# Designing a minibinder against ferrous iron transport protein A

Target, bacterial ferrous iron transport protein A: MGDGLRSGDGLRSLAVGERASVIGFKEGTKHYRQKLLAMGLTPGAEITVVRVAPLGDPVEIKVRGFSLSLRKDEADALKIERLAP

Starting binder: SKSIKEIAEEVADTYEETLDQLYKANGGKATFEEFLAHAEEPTKYMAKWILNGGEEEEEEEEEELSEETKEIVEIALELIKKIISDYLKKNQ

Backbone model:
Amino acid sequence: MGDGLRSGDGLRSLAVGERASVIGFKEGTKHYRQKLLAMGLTPGAEITVVRVAPLGDPVEIKVRGFSLSLRKDEADALKIERLAP
Amino acid sequence: SKSIKEIAEEVADTYEETLDQLYKANGGKATFEEFLAHAEEPTKYMAKWILNGGEEEEEEEEEELSEETKEIVEIALELIKKIISDYLKKNQ
């Protein structure tokens, strides 16, 4: 097993029901920043993965009491940190 | 360069683009107060983001908003209140 295990690297790597905190946005994703912020995906926000469609697009999450459906590009723009169950 | 009013309008417009998705994803049950509460933190971050020229701020949240940011947020939230109100009238 290599040192390549980077759990929590992206939203789409989370299992259904897993919780995470938004810690920021990935480099080169400024185009999505305002929309993601408007959806409630601000630094420190807690998210829970509700559903992942086949092929990982869209991903349904819960944040700030609201459900959101994120396209692959939008989901990939987030930096997240896993929270303990 | 963008004026305070232009930034506030951009923030409100961006929030408006997400409103239908938020409403429908929550079964059409969100109230005016719930939407407005949801909008408060995003509005602060969007205002700071646009005002800062699209540069991400380092790690820590600021404890005090600049006066310019406060003004933008105030204007944007007033616009967002109207947007939410009009949306709910149409969809309830």
């Amino acid at each position: 097993m290599g040192d390549g295990l980077r759990s929590g690297d992206g939203l789409r790597s989370l299992a259904v029901g897993e919780r995470a905190s938004v810690i920021g946005f990935k480099e080169g994703t400024k185009h999505y920043r305002q929309k993601l912020l408007a959806m409630g995906l601000t630094p420190g926000a807690e998210i829970t993965v509700v559903r992942v469609a086949p092929l990982g697009d869209p991903v349904e999450i819960k944040v700030r009491g609201f459900s959101l459906s994120l396209r692959k590009d939008e989901a990939d723009a987030l930096k997240i940190e896993r929270l303990a169950p | 360069s963008k004026s305070i009013k232009e930034i506030a309008e951009e923030v409100a417009d961006t929030y408006e683009e997400t409103l239908d998705q938020l409403y429908k994803a929550n079964g059409g049950k969100a109230t005016f107060e719930e939407f407005l509460a949801h909008a408060e933190e995003p509005t602060k971050y969007m205002a700071k983001w646009i005002l800062n020229g699209g540069e991400e701020e380092e790690e820590e949240e600021e404890e005090e908003l600049s006066e310019e940011t406060k003004e933008i947020v105030e204007i944007a939230l007033e616009l967002i209140k109207k947007i939410i109100s009009d949306y709910l009238k149409k969809n309830q």

Every structure and every effect on binding described here was predicted by computer, not measured.

## The helices facing target Met39 and Phe66

The first candidate changed the binder's leucine 22 to tyrosine, histidine 38 to leucine and proline 42 to tyrosine. Leu22 had touched target Phe66 and Leu68, and Pro42 target Leu37, Ala38 and Thr42. His38 had lain against target Met39, Arg64 and Phe66, hydrogen bonding to the Met39 backbone. Predicted affinity was far lower. No reliable binding arrangement emerged, so crowding by the tyrosines is only a possible explanation.

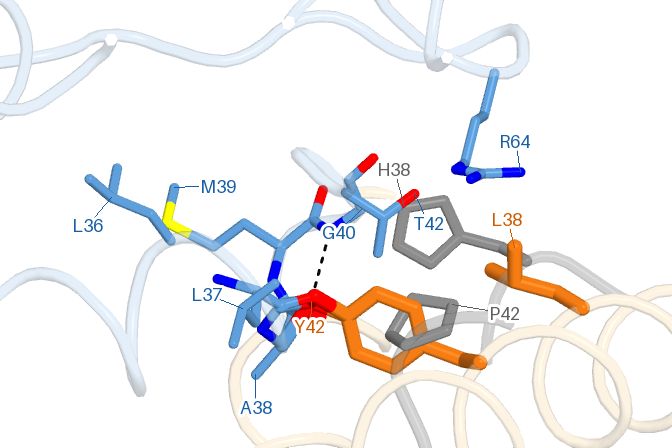
Proline 42 to tyrosine and histidine 38 to leucine near target Leu37, Met39 and Arg64, with old side chains gray, new ones orange and target residues blue. Dashes in these pictures mark polar contacts in a single prediction; the text goes by what most predictions agree on, which may be fewer bonds.

The next candidate changed leucine 22 to serine, asparagine 26 to valine and phenylalanine 35 to isoleucine. All three had contacted target Phe66, and Asn26 had hydrogen bonded to the backbone of target Ser67. It was predicted to bind more weakly. Ser22 and Val26 only grazed the target and Ile35 made no lasting contact, probably leaving the Phe66 ring less buried.

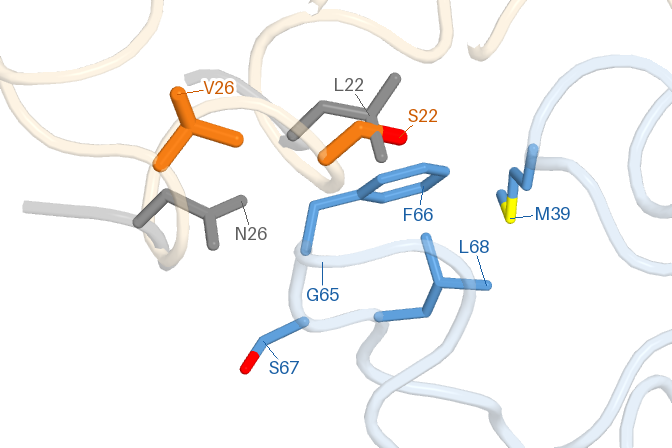
Leucine 22 to serine and asparagine 26 to valine near target Gly65, Phe66 and Leu68.

Alanine 25 to glycine and phenylalanine 35 to leucine altered residues resting on target Ser67 and Phe66, respectively. This candidate was predicted to bind more tightly and became the parent sequence, the basis for further substitutions. Gly25 formed a backbone-to-backbone hydrogen bond with Ser67, while Leu35 kept the Phe66 contact. Losing a methyl group may have let the backbones approach, although neither substitution was tested alone.

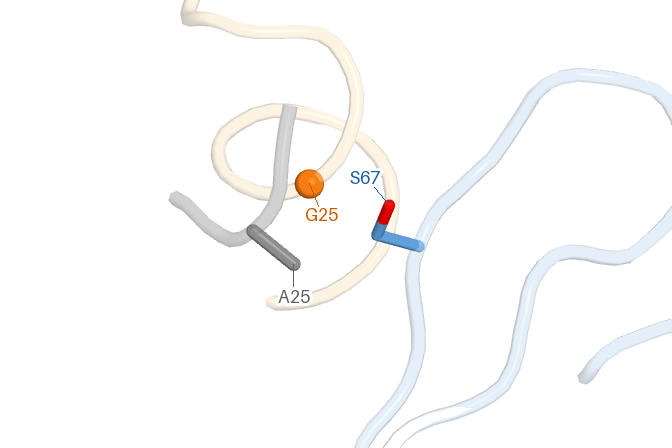
Alanine 25 to glycine beside target Ser67.

## The second helix and the adjoining loop

Proline 42 to valine, tryptophan 49 to phenylalanine and glutamate 56 to aspartate came together. In the parent sequence, Pro42 touched target Leu37 and Thr42, Trp49 touched target Lys30, Arg33 and Gln34, and Glu56 lay near the like charge of target Glu27. Predicted affinity was higher, and all three were carried forward. Val42 retained Thr42, Phe49 met target Arg33, Gln34 and Leu37, and Asp56 formed a salt bridge with Arg33. Binder Glu41 also gained a salt bridge to target Arg64. Better charge pairing and removal of a proline from the helix may both have contributed.

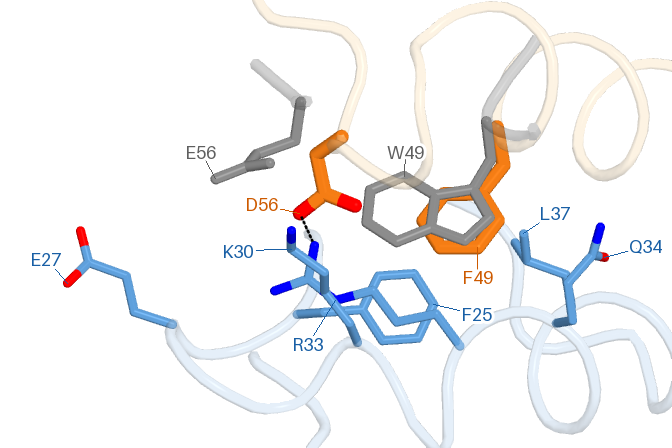
Tryptophan 49 to phenylalanine and glutamate 56 to aspartate near target Glu27, Arg33 and Leu37.

Histidine 38 to arginine was paired with tyrosine 45 to methionine. His38 had contacted target Met39, Arg64 and Phe66, and Tyr45 had covered target Leu37, Thr42 and Pro43. The pair was predicted to bind much worse. Arg38 still hydrogen bonded to the Met39 backbone but lost its packing against that residue, and Met45 no longer reached Leu37. Thinner packing and a positive charge beside Arg64 were plausible causes.

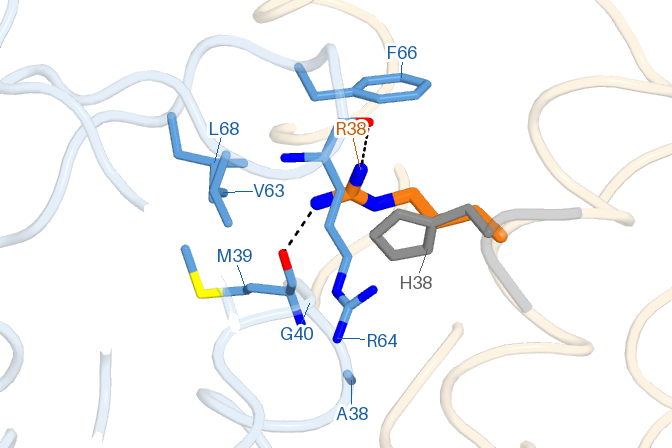
Histidine 38 to arginine among target Met39, Arg64 and Phe66.

## Along the target helix, from Gln34 to Met39

Threonine 18 to valine changed a first-helix residue lying against target Ala38 and Met39. The candidate was predicted to bind better and became the parent sequence. Val18 kept both contacts and added target Lys35. Valine resembles threonine in shape but has a methyl in place of the hydroxyl, which probably suited this largely nonpolar patch.

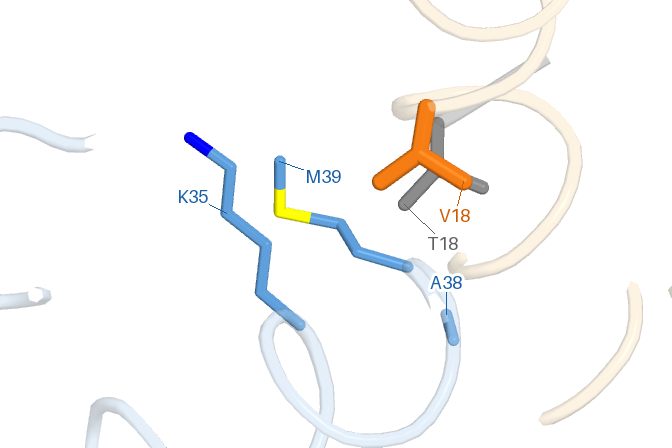
Threonine 18 to valine against target Lys35, Ala38 and Met39.

Another candidate combined threonine 14 to phenylalanine with methionine 46 to valine. Both old residues had touched target Gln34, and Met46 also reached target Leu37 and Ala38. Predicted affinity was lower. Phe14 found no additional partner, while Val46 lost both the packing and the backbone hydrogen bond with Gln34. The shorter, branched valine may have been unable to span the same surface.

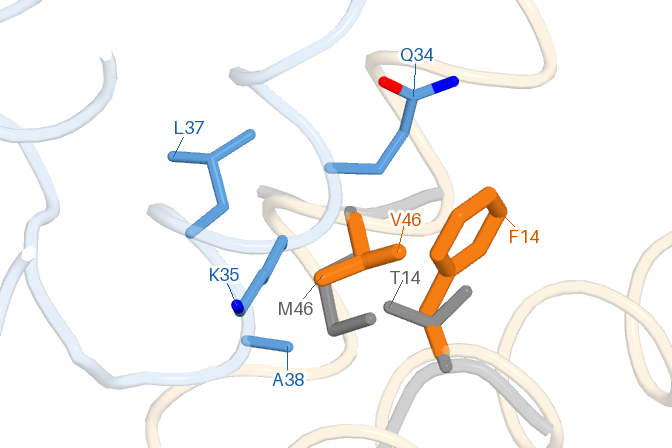
Methionine 46 to valine and threonine 14 to phenylalanine near target Gln34, Leu37 and Ala38.

Next came threonine 14 to valine, histidine 38 to isoleucine and glutamate 57 to tryptophan. Thr14 had touched target Gln34 and His38 had held target Met39, while the loop residue Glu57 had no stable partner. This candidate was predicted to bind more weakly. Val14 kept Gln34 and Trp57 reached target Phe25, Leu37 and Pro43, but Ile38 lost the hydrogen bond and packing with Met39. That loss may have outweighed the new loop contacts.

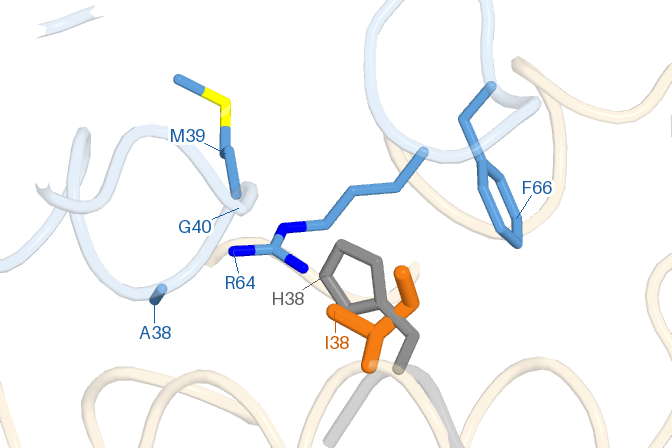
Histidine 38 to isoleucine near target Met39, Arg64 and Phe66.

Valine 18 to arginine was combined with glutamine 21 to leucine and glutamate 57 to alanine. Val18 had rested on target Lys35, Ala38 and Met39, Gln21 had touched target Leu68 and hydrogen bonded to the backbone of target Ser69, and Glu57 was unengaged. Predicted affinity fell sharply. Arg18 kept the same neighbours, but Leu21 and Ala57 made no lasting contact. The lost hydrogen bond and a positive charge beside Lys35 were the likely costs.

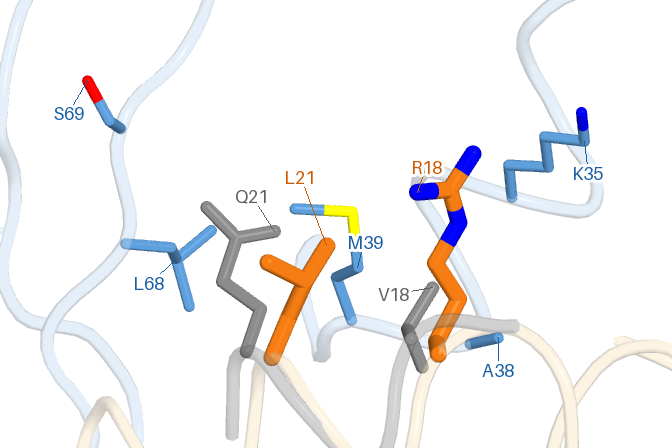
Valine 18 to arginine and glutamine 21 to leucine near target Lys35, Met39 and Ser69.

## Around target Thr42 and the binder's acidic loop

Glutamate 10 to glutamine, asparagine 26 to aspartate and valine 42 to leucine were made together. Glu10 had skimmed target Gln34, Asn26 had touched target Phe66, and Val42 had sat against target Ala38 and Thr42. The candidate was predicted to bind worse. Gln10 remained peripheral, Asp26 disengaged, and Leu42 exchanged Thr42 for target Gly40 and Arg64. Binder His38 also lost its hold on target Met39, suggesting that the larger leucine disturbed its neighbour.

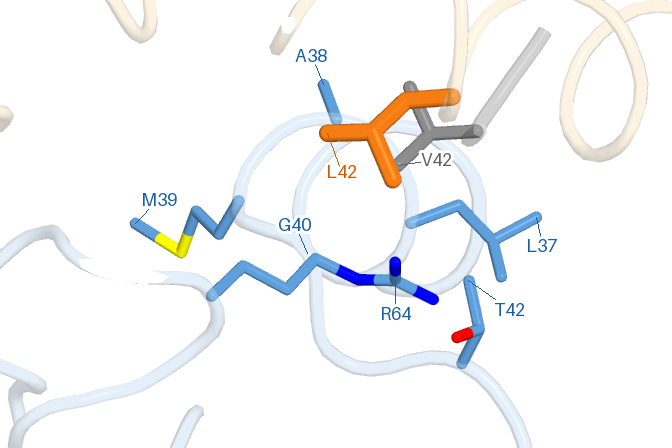
Valine 42 to leucine among target Ala38, Gly40, Thr42 and Arg64.

Glutamate 55 to aspartate shortened a loop residue with no persistent target contact. Predicted affinity was essentially unchanged, and the parent sequence was kept. Asp55 only brushed target Lys30, consistent with a position that contributed little.

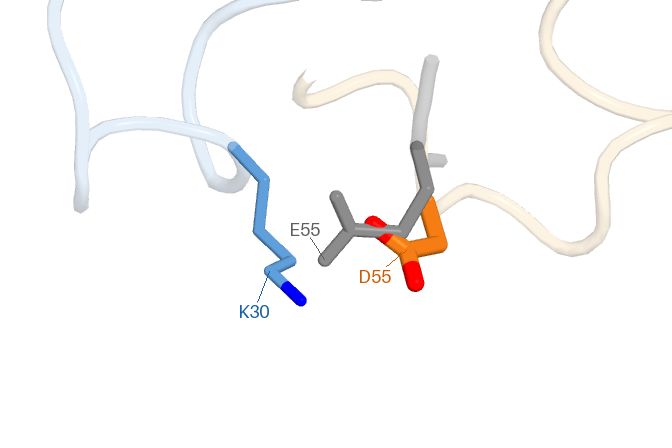
Glutamate 55 to aspartate near target Lys30.

The following candidate changed alanine 30 to leucine, valine 42 to alanine and glutamate 57 to serine. Ala30 had grazed target Phe66, Val42 had contacted target Ala38 and Thr42, and Glu57 was free. It was predicted to bind more weakly. Leu30 settled against Phe66 and Ser57 stayed free, but Ala42 lost Thr42, and binder Gln21 and Leu22 lost target Leu68. Alanine may have been too small for position 42, though the effects could not be separated.

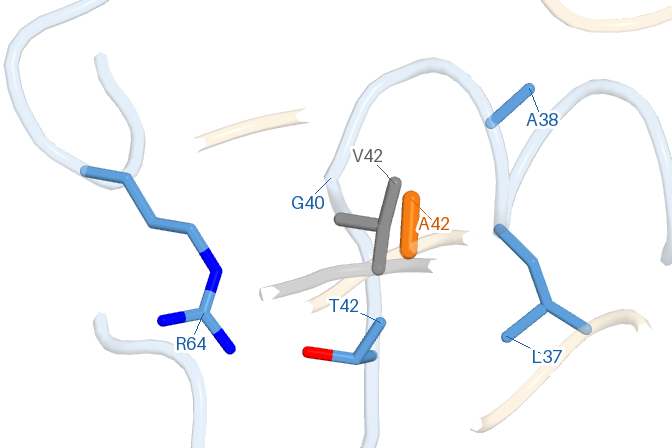
Valine 42 to alanine near target Ala38 and Thr42.

Glutamate 57 to phenylalanine and glutamate 60 to isoleucine replaced two loop residues without regular target partners. Predicted affinity stayed about the same, and neither was retained. Ile60 remained unengaged, whereas Phe57 lay across a broad target patch including Val22, Phe25, Leu37 and Pro43. The contacts did not explain why this brought no gain.

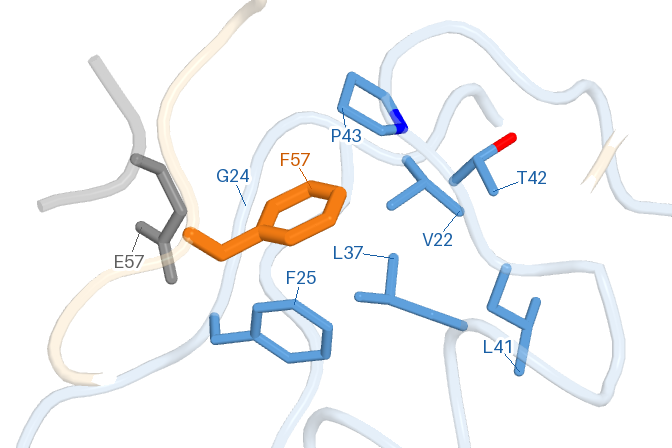
Glutamate 57 to phenylalanine near target Val22, Phe25, Leu37 and Pro43.

## The patch formed by target Met39, Phe66 and Leu68

Valine 11 to threonine, histidine 38 to alanine and glycine 54 to glutamate formed another candidate. Val11 had lightly touched target Gln34, and Gly54 target Lys30 and Arg33, while His38 had engaged target Met39, Arg64 and Phe66. Predicted affinity was lower. Thr11 and Glu54 made little or no contact, and Ala38 retained only Phe66. Losing histidine's combination of ring packing and hydrogen bonding was the likeliest cause.

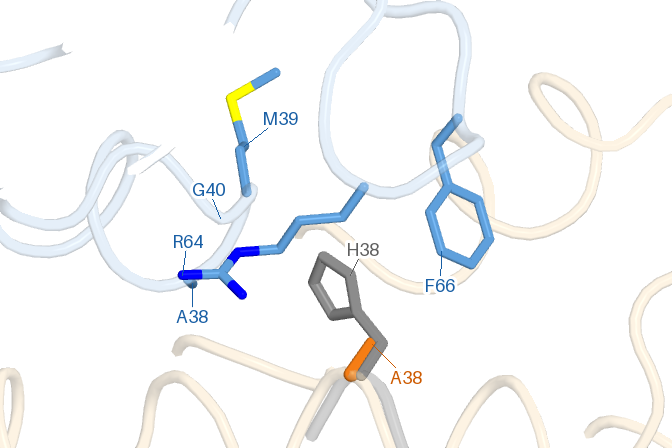
Histidine 38 to alanine near target Met39, Arg64 and Phe66.

Threonine 14 to glycine and leucine 22 to alanine trimmed the first helix, where Thr14 had met target Gln34 and Leu22 had bridged target Phe66 and Leu68. This candidate was predicted to bind far more weakly. Gly14 lost Gln34 and Ala22 lost Leu68. The interface was probably underfilled, and glycine may also have loosened the helix.

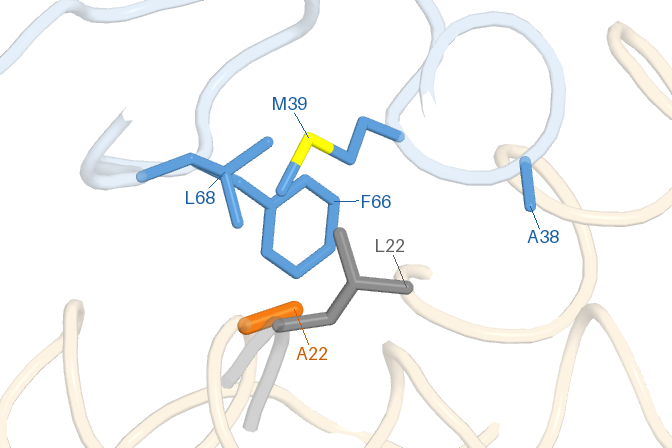
Leucine 22 to alanine beside target Phe66 and Leu68.

Valine 18 to glutamate came with leucine 22 to tyrosine and glycine 54 to tyrosine. Val18 had touched target Lys35, Ala38 and Met39, Leu22 had touched target Phe66 and Leu68, and Gly54 had skimmed target Lys30 and Arg33. Predicted affinity was much lower. The binder could not be placed with confidence, but a charge and a bulky ring may both have been poorly tolerated on this nonpolar surface.

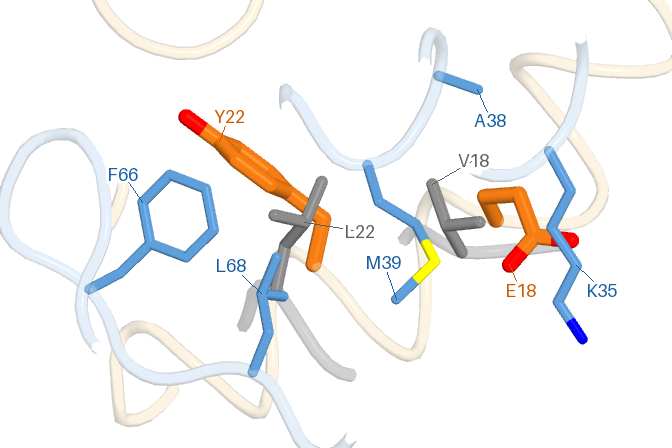
Valine 18 to glutamate and leucine 22 to tyrosine near target Ala38, Met39, Phe66 and Leu68.

Glutamine 21 to leucine was paired with asparagine 26 to phenylalanine. Gln21 had engaged target Leu68 and the backbone of target Ser69, and Asn26 had touched target Phe66. The pair was predicted to bind worse. Phe26 kept Phe66, but Leu21 only brushed target Lys35 and Met39, and the hydrogen bond from binder His38 moved from Met39 to target Ala38. Leucine's side chain cannot hydrogen bond to Ser69, which may have let the interface slip.

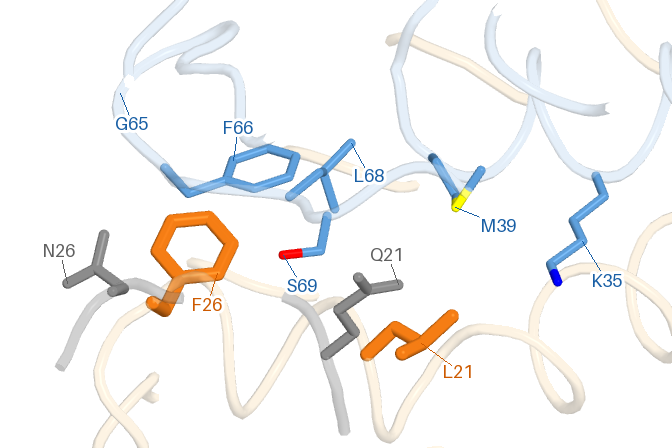
Glutamine 21 to leucine and asparagine 26 to phenylalanine near target Phe66, Leu68 and Ser69.

## The whole interface

The best design was the parent sequence established by threonine 18 to valine. It also carried alanine 25 to glycine, phenylalanine 35 to leucine, proline 42 to valine, tryptophan 49 to phenylalanine and glutamate 56 to aspartate. It was predicted to bind far more tightly than the starting binder, with a confidently modelled interface.

Final binder: SKSIKEIAEEVADTYEEVLDQLYKGNGGKATFEELLAHAEEVTKYMAKFILNGGEDEEEEEEEELSEETKEIVEIALELIKKIISDYLKKNQ

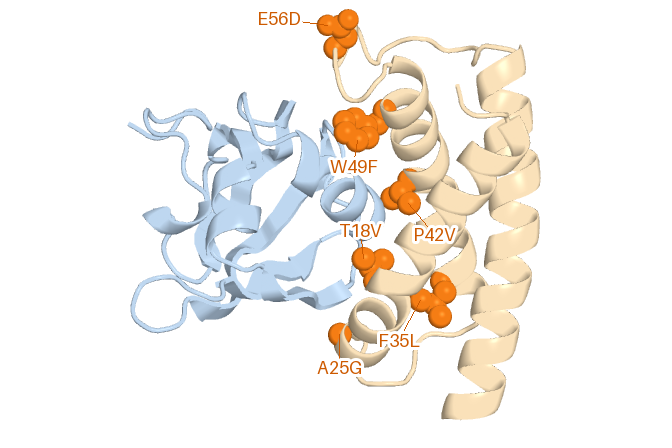
The final complex, with the target pale blue, the binder pale orange and side chains that differ from the start as orange spheres.

On the binder's first helix, the predictions favored moderately sized aliphatic side chains: valine at 18 against target Ala38 and Met39, and leucine at 22 across target Phe66 and Leu68. Beside them, they favored a polar glutamine at 21 to reach the backbone of target Ser69. Glycine at 25 was favored together with leucine at 35 on the second helix.

Along that second helix, they favored histidine at 38 for both packing and hydrogen bonding with target Met39, and a compact valine at 42. Binder Tyr45, Met46 and Phe49 supplied aromatic or long nonpolar side chains around target Leu37, and acidic Glu41 paired with target Arg64. Only the gain from Val18 was isolated, so the other preferences rested on combined substitutions and modelled contacts.

The predictions argued against charge at binder position 18, much smaller or bulkier residues at 22 and 42, and replacement of Gln21 or His38. Candidates that replaced Thr14 or Asn26 also fared worse, and aromatic residues at loop position 57 added contacts without raising predicted affinity in the combinations tried.